Engineer: The target is a DUF1871 domain-containing protein from Pseudomonadota, possibly a single domain of it: MEENIKLIESLYKRISVILLNEWDPIGVQDFPEAFDEYDSYVAPLYKMLIDKKPLLDIFEYLVWAESEHMGLSTVDRQHTHLVAQKLKDLSG

The starting binder is this nanobody: QLQLVESGGGLVQAGGSMRLSCAASGTIFNYIMGWHRQAPGKQRELVAKIAIRLTLYDDSVKGRFTISRDNTKNTVYLQMNSLKVEDTAVYYCAAKSYRGKYYDYWGQGTQVTVSS

Modelled complex:
Amino acid sequence: MEENIKLIESLYKRISVILLNEWDPIGVQDFPEAFDEYDSYVAPLYKMLIDKKPLLDIFEYLVWAESEHMGLSTVDRQHTHLVAQKLKDLSG
Amino acid sequence: QLQLVESGGGLVQAGGSMRLSCAASGTIFNYIMGWHRQAPGKQRELVAKIAIRLTLYDDSVKGRFTISRDNTKNTVYLQMNSLKVEDTAVYYCAAKSYRGKYYDYWGQGTQVTVSS
Repeated sequence: MEENIKLIESLYKRISVILLNEWDPIGVQDFPEAFDEYDSYVAPLYKMLIDKKPLLDIFEYLVWAESEHMGLSTVDRQHTHLVAQKLKDLSG
Repeated sequence: QLQLVESGGGLVQAGGSMRLSCAASGTIFNYIMGWHRQAPGKQRELVAKIAIRLTLYDDSVKGRFTISRDNTKNTVYLQMNSLKVEDTAVYYCAAKSYRGKYYDYWGQGTQVTVSS
């Protein structure tokens, strides 16, 4: 039980780090007071990884987040695909 | 290539106000836009920067300066209030991609001179 909780927290942390350091579509790294900006995306991505969703689902979620939720007029789909792959790789 | 042109600089008395503008040749929505300044004999320093909805200011200007942007006009502004002689510098507009480490696009600068 305690090992499962630590594993869950570890995966949450690893997702959060990738979102801030690799994904970062709006430049949050430059604004330290906003480092929690991507926290709302962590739980949905965790669930996708636990449910073994395919790469395409993760990719389309990130594109949706960039275009619809954050409102970006253009999306760097090649970069977002690489981030989606990195997230997918966390699920083994 | 993004081209940036500053305007609005000039001479102003201490305590006064001035607004700088930076017109971009293309969309600025996907960039971090910044104002930097360089006083004689000093290194260039960040004054303020703005992304979609995030702002950051150097401590020396916090509460006195306001950065803003108009995405429909592809223009960034720096409203400077309560100006001090120490604010005298050439002010540069710059743009950095959100994931970039360095500002890749710079304007030619506009002189701001604050007299006592």

How does it sit on the target?

Analyst: Every structure and binding outcome here is computed, not measured. Numbering runs sequentially along each chain, with no antibody scheme.

The binder's I32, K49, A51, L54 and L56 gather around target F31, while K49 and K96 form salt bridges with neighboring target D30. In CDR1, F29 rests against target G71 and L72, and N30 hydrogen-bonds to target T74. In CDR2, I52 meets target I26 and L72, and R53 pairs with target E37. In CDR3, Y98 lies along the target loop from P25 to G27, and R99 reaches target W23 and H79.

Engineer: Is binding impaired by I32H in the binder?

Analyst: Yes, it's predicted to be impaired. This CDR1 isoleucine sits against target D30 and F31. The histidine variant can't be placed reliably, so its contacts are unknown, but a polar ring may be a poor substitute for a branched hydrocarbon beside phenylalanine. The starting design remains the current lead.

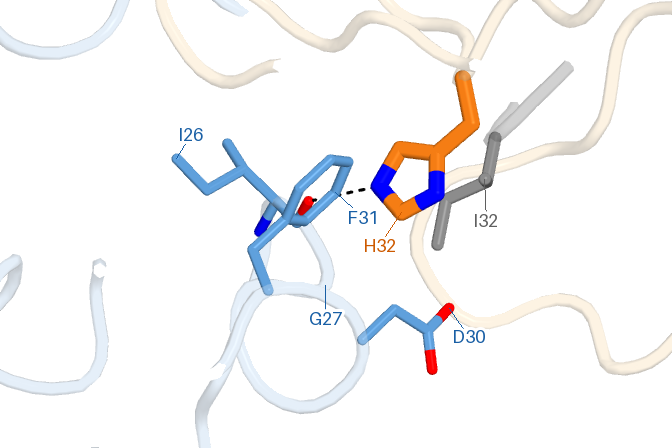
I32H near target I26, G27, D30 and F31, with the old side chain gray, the new one orange and target residues blue. Throughout, dashed lines are the polar contacts of just the one model drawn; a bond that most other predictions lack is treated as absent in the text.

Engineer: How would N30Y and K96T together change the interaction with the target?

Analyst: They would be expected to weaken it. Binder N30 hydrogen-bonds to target T74, and K96 in CDR3 pairs with target D30. The variant has no dependable bound structure. Threonine can't supply the charge and tyrosine may be too bulky, but this step can't assign the loss to either mutation.

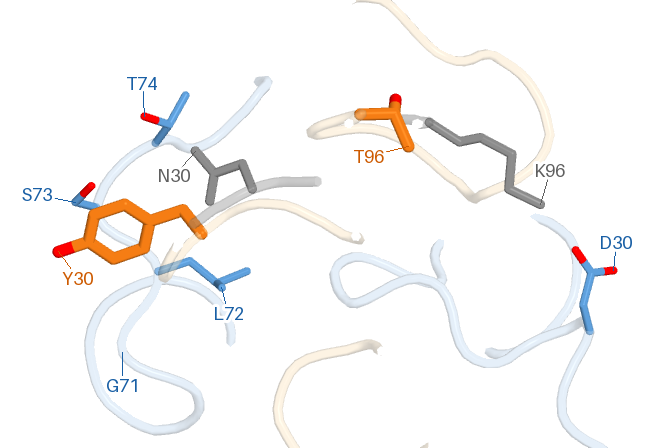
N30Y and K96T, with target D30 and G71 through T74.

Engineer: What's K49H likely to do to binding?

Analyst: Likely diminish it, by the prediction. This CDR2 lysine forms a salt bridge with target D30, hydrogen-bonds to its backbone and leans on target F31. Where histidine would settle is uncertain. Being shorter and mostly neutral, it probably can't do the same jobs.

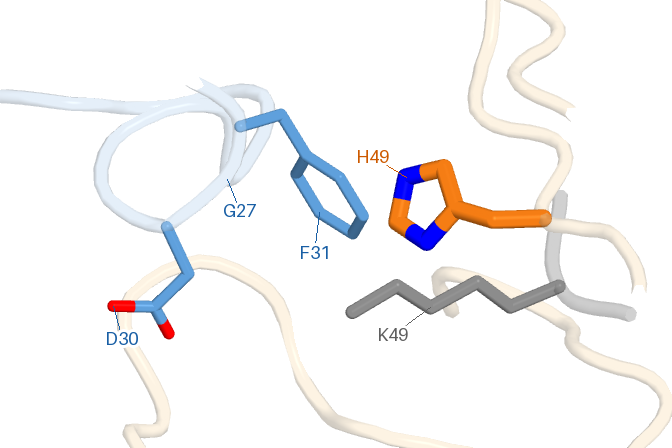
K49H beside target G27, D30 and F31.

Engineer: Explain whether the I32R variant gains or loses affinity compared with the current lead.

Analyst: It loses predicted affinity. Arginine might seem a partner for target D30, but no trustworthy arrangement emerges. With histidine also unfavorable, I infer that isoleucine's compact, nonpolar fit against target F31 suits this position better than a polar group.

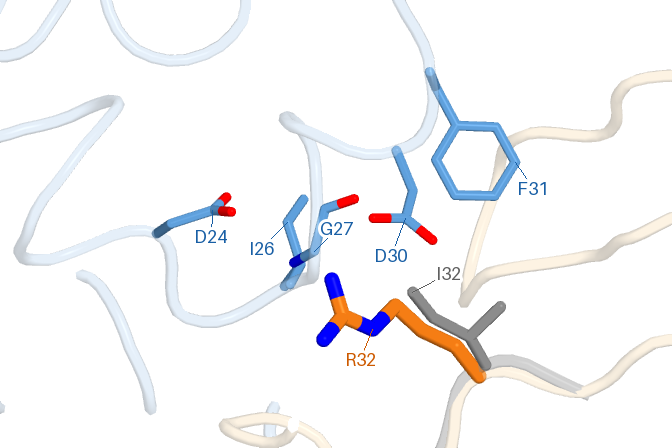
I32R laid onto the earlier design's pose, near target D24, I26, G27, D30 and F31.

Engineer: Would K49R strengthen how the binder grips the target?

Analyst: No, the modelled grip weakens. Arginine keeps the positive charge, yet the variant's placement is unresolved. Together with K49H, this suggests that lysine's length and small charged tip matter for engaging both the side chain and backbone of target D30.

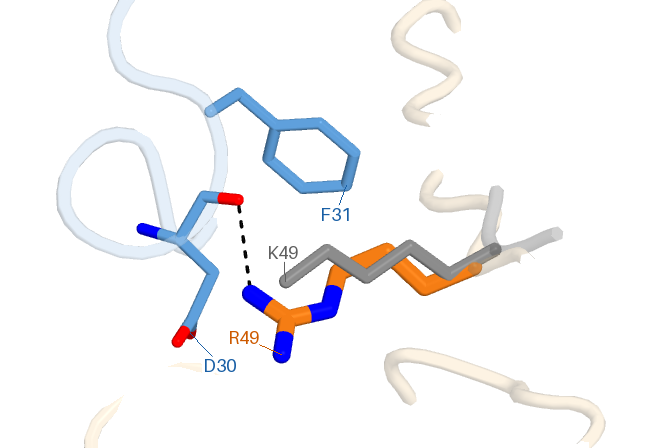
K49R with target D30 and F31.

Engineer: Say whether F29I raises binding.

Analyst: It does in the prediction, and the variant becomes the current lead. The CDR1 phenylalanine lies against target G71 and L72, whereas isoleucine only grazes those residues and S73. The contacts don't explain the gain, though this target loop may accommodate a smaller aliphatic side chain more easily than a ring.

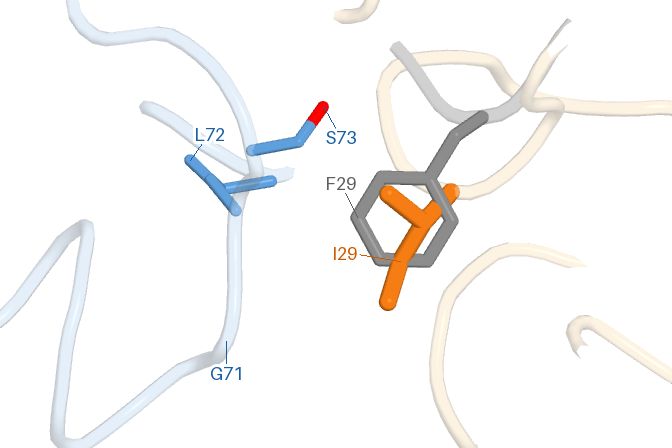
F29I beside target G71, L72 and S73.

Engineer: Is binding impaired by L54S?

Analyst: Yes, computed binding is impaired. This CDR2 leucine touches target V28, F31 and A34, while serine reaches only F31. Elsewhere, binder I32 loses contact with target D30, and binder K49 loses its salt bridge. Leucine probably both covers the hydrophobic patch and steadies the interactions beside it, so it stays.

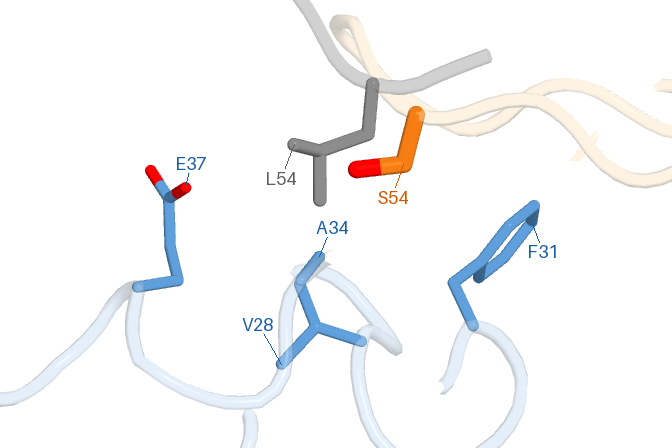
L54S with target V28, F31, A34 and E37.

Engineer: How would R53H change the interaction?

Analyst: It likely wouldn't, as predicted binding is about the same. The CDR2 arginine's salt bridge to target E37 becomes a hydrogen bond from histidine, and binder I29 gains contact with target S73. A full charge seems dispensable here, but the current lead keeps R53.

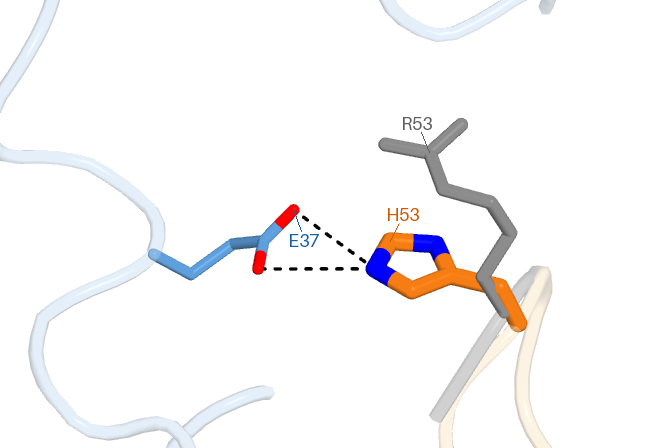
R53H beside target E37.

Engineer: What's R99Y likely to do to binding?

Analyst: It's predicted to diminish it greatly. This CDR3 arginine hydrogen-bonds to the backbone of target W23, and both hydrogen-bonds to and rests against target H79. The tyrosine variant has no reliable placement. A rigid, neutral ring probably can't reproduce arginine's flexible reach and spread of hydrogen-bond donors.

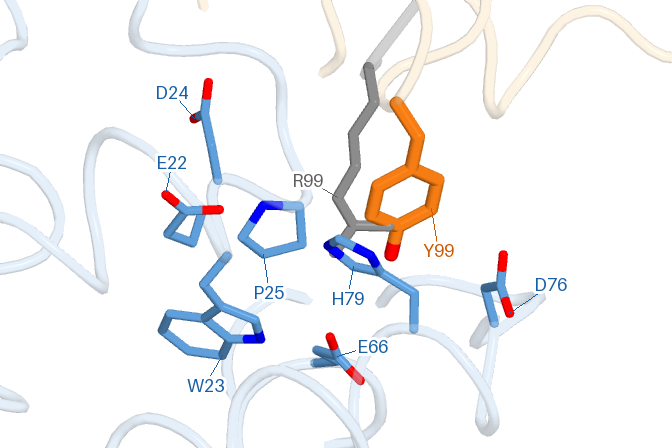
R99Y among target E22, W23, D24, D76 and H79.

Engineer: Does R99L gain or lose affinity against the current lead?

Analyst: It loses a great deal of computed affinity, and its contacts can't be assigned. Leucine's side chain can't make arginine's hydrogen bonds to target W23 and H79. It also brings no charge to a region near target E22, D24 and D76, which may add to the cost.

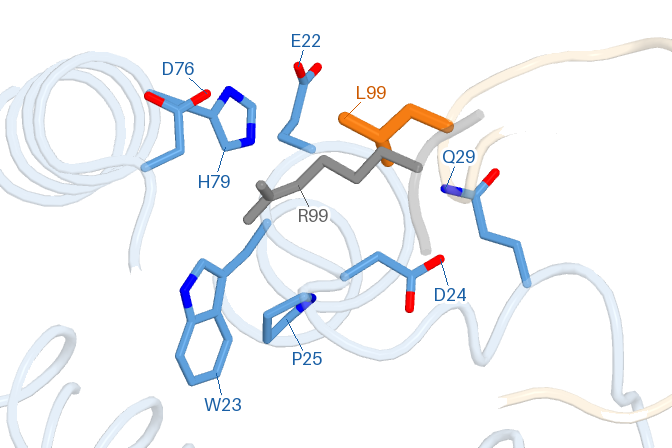
R99L among target E22, W23, D24, Q29, D76 and H79.

Engineer: Would R99M strengthen the grip?

Analyst: No, the expected grip is far weaker, again without a clear bound arrangement. Methionine is long and flexible, but offers no charge and no side-chain donor for the target W23 backbone. Taken together, these substitutions point to arginine's guanidinium group as the feature that matters. R99 stays.

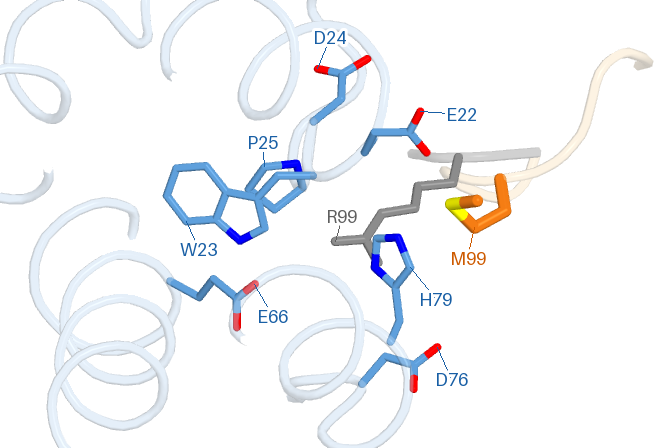
R99M among target E22, W23, D24, E66, D76 and H79.

Engineer: Say whether T27D with Y98T raises binding.

Analyst: It does, by a large predicted margin, and both join F29I in the current lead. In CDR1, T27 only brushes target S73, while aspartate hydrogen-bonds to it. In CDR3, Y98 contacts target P25, I26, G27 and L72. Threonine gives up L72, keeps the others and hydrogen-bonds to the P25 backbone.

Binder I29 also gains contact with target S73, and binder N30 with target L72. CDR1 may be settling closer to that target loop, but this step doesn't separate the mutations' contributions.

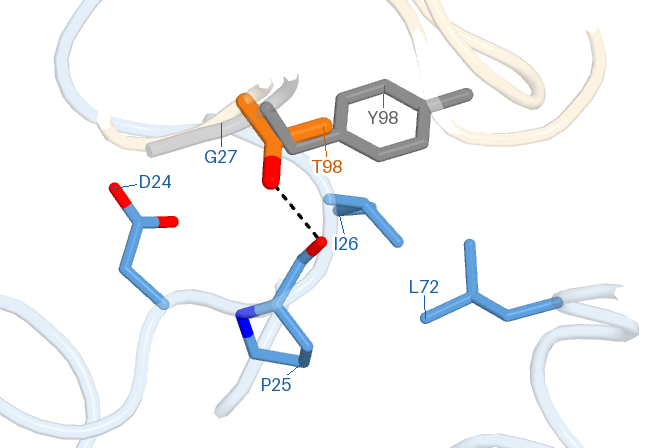
Y98T with target D24 through G27 and L72.

Engineer: Is binding impaired by T98A?

Analyst: Not at all; it's predicted to be enhanced, and A98 is carried forward. Alanine loses threonine's hydrogen bond and its contacts with target P25 and G27, retaining only I26. That doesn't account for the improvement. Perhaps a methyl group fits against this loop with less strain, or avoids the cost of burying a hydroxyl.

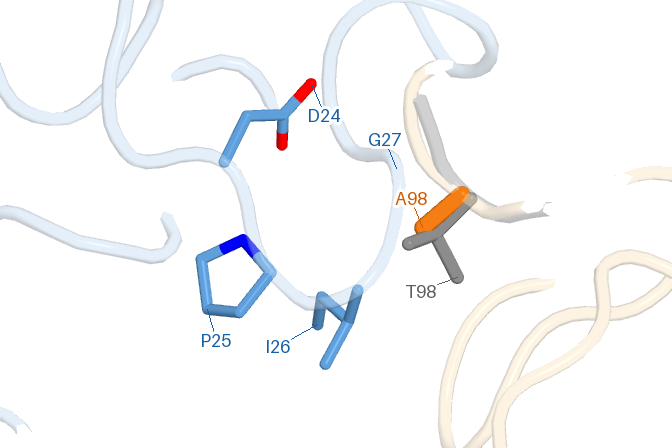
T98A beside target D24, P25, I26 and G27.

Engineer: How would N30W change the interaction?

Analyst: It would weaken it sharply, according to the prediction. In the current lead, this CDR1 asparagine touches target L72 and hydrogen-bonds to the backbones and side chains of target S73 and T74. No dependable structure emerges with tryptophan, whose large ring probably can't replace a small amide in that network.

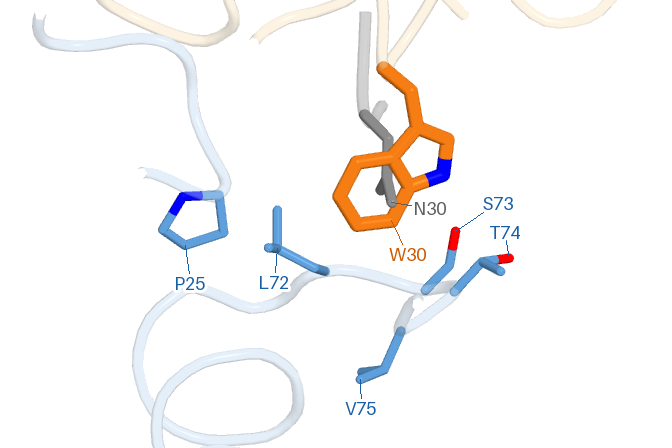
N30W with target P25 and L72 through V75.

Engineer: What's I29Y likely to do to binding?

Analyst: Likely diminish it, and the computed loss is large. Isoleucine contacts target L72 and S73. Tyrosine keeps those, adds target G71 and hydrogen-bonds to its backbone, while binder I52 loses its own contact with G71. The ring may disturb how that loop sits against the binder, which would also fit the preference for isoleucine over phenylalanine.

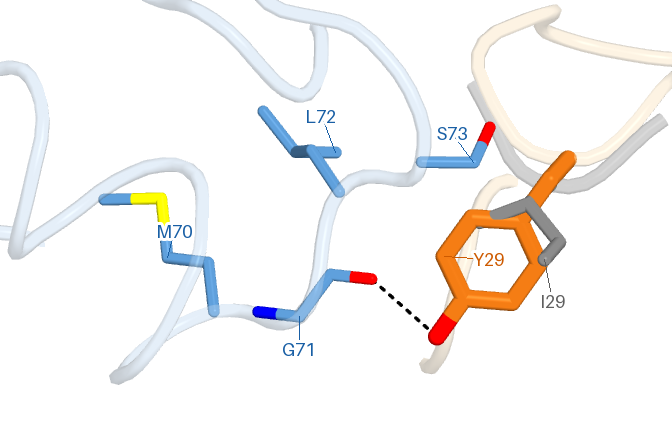
I29Y beside target M70, G71, L72 and S73.

Engineer: Explain whether A98L gains or loses affinity compared with the current lead.

Analyst: It loses predicted affinity heavily. Alanine and leucine both touch target I26, so the contacts offer no explanation. Since alanine also outperforms threonine, I infer that this CDR3 position does best with little bulk against the target loop.

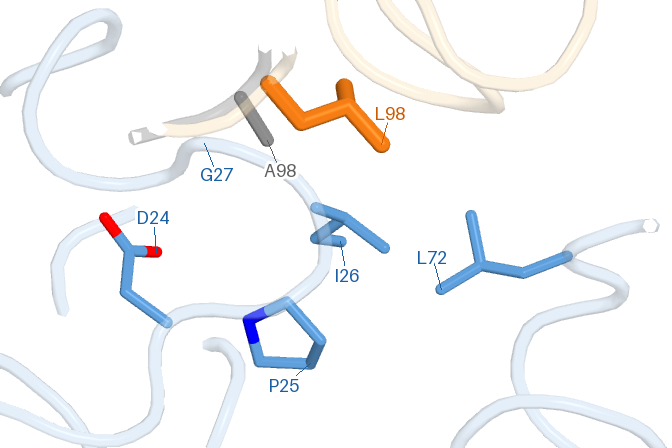
A98L with target D24 through G27 and L72.

Engineer: Which design comes out best overall?

Analyst: The one carrying T27D, F29I and Y98A relative to the start. Its predicted binding is far better than the starting design's, and its interface is modelled with confidence. Its sequence is: QLQLVESGGGLVQAGGSMRLSCAASGDIINYIMGWHRQAPGKQRELVAKIAIRLTLYDDSVKGRFTISRDNTKNTVYLQMNSLKVEDTAVYYCAAKSARGKYYDYWGQGTQVTVSS

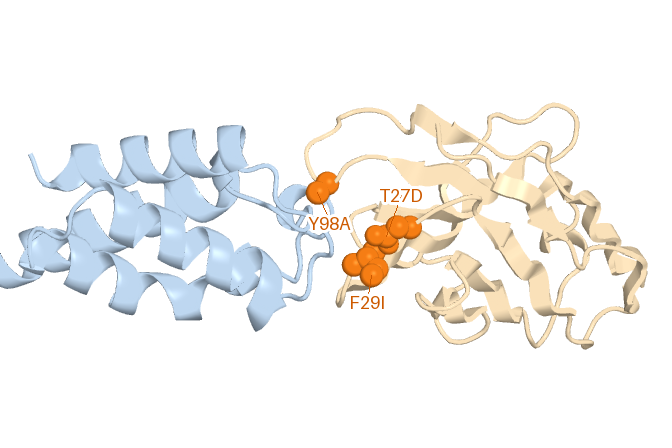
The whole final complex, with the target pale blue, the binder pale orange and side chains that differ from the start as orange spheres.

Engineer: What does this target want from a binder?

Analyst: The predictions favor nonpolar cover around target F31, from binder I32 and L54 alongside A51 and L56. They favor lysine at binder position 49 for target D30, arginine at 99 for target W23 and H79, and asparagine at 30 for target S73 and T74. Binder K96 and D27 make plausible polar contacts, though neither is changed alone, and position 53 accepts arginine or histidine opposite target E37.

Against the target's loops, the predictions prefer modest side chains on the binder: isoleucine at 29 and alanine at 98. They argue against aromatic rings at 29 and 30, bulk at 98, polar replacements at 32 and 54, and giving up K49 or R99.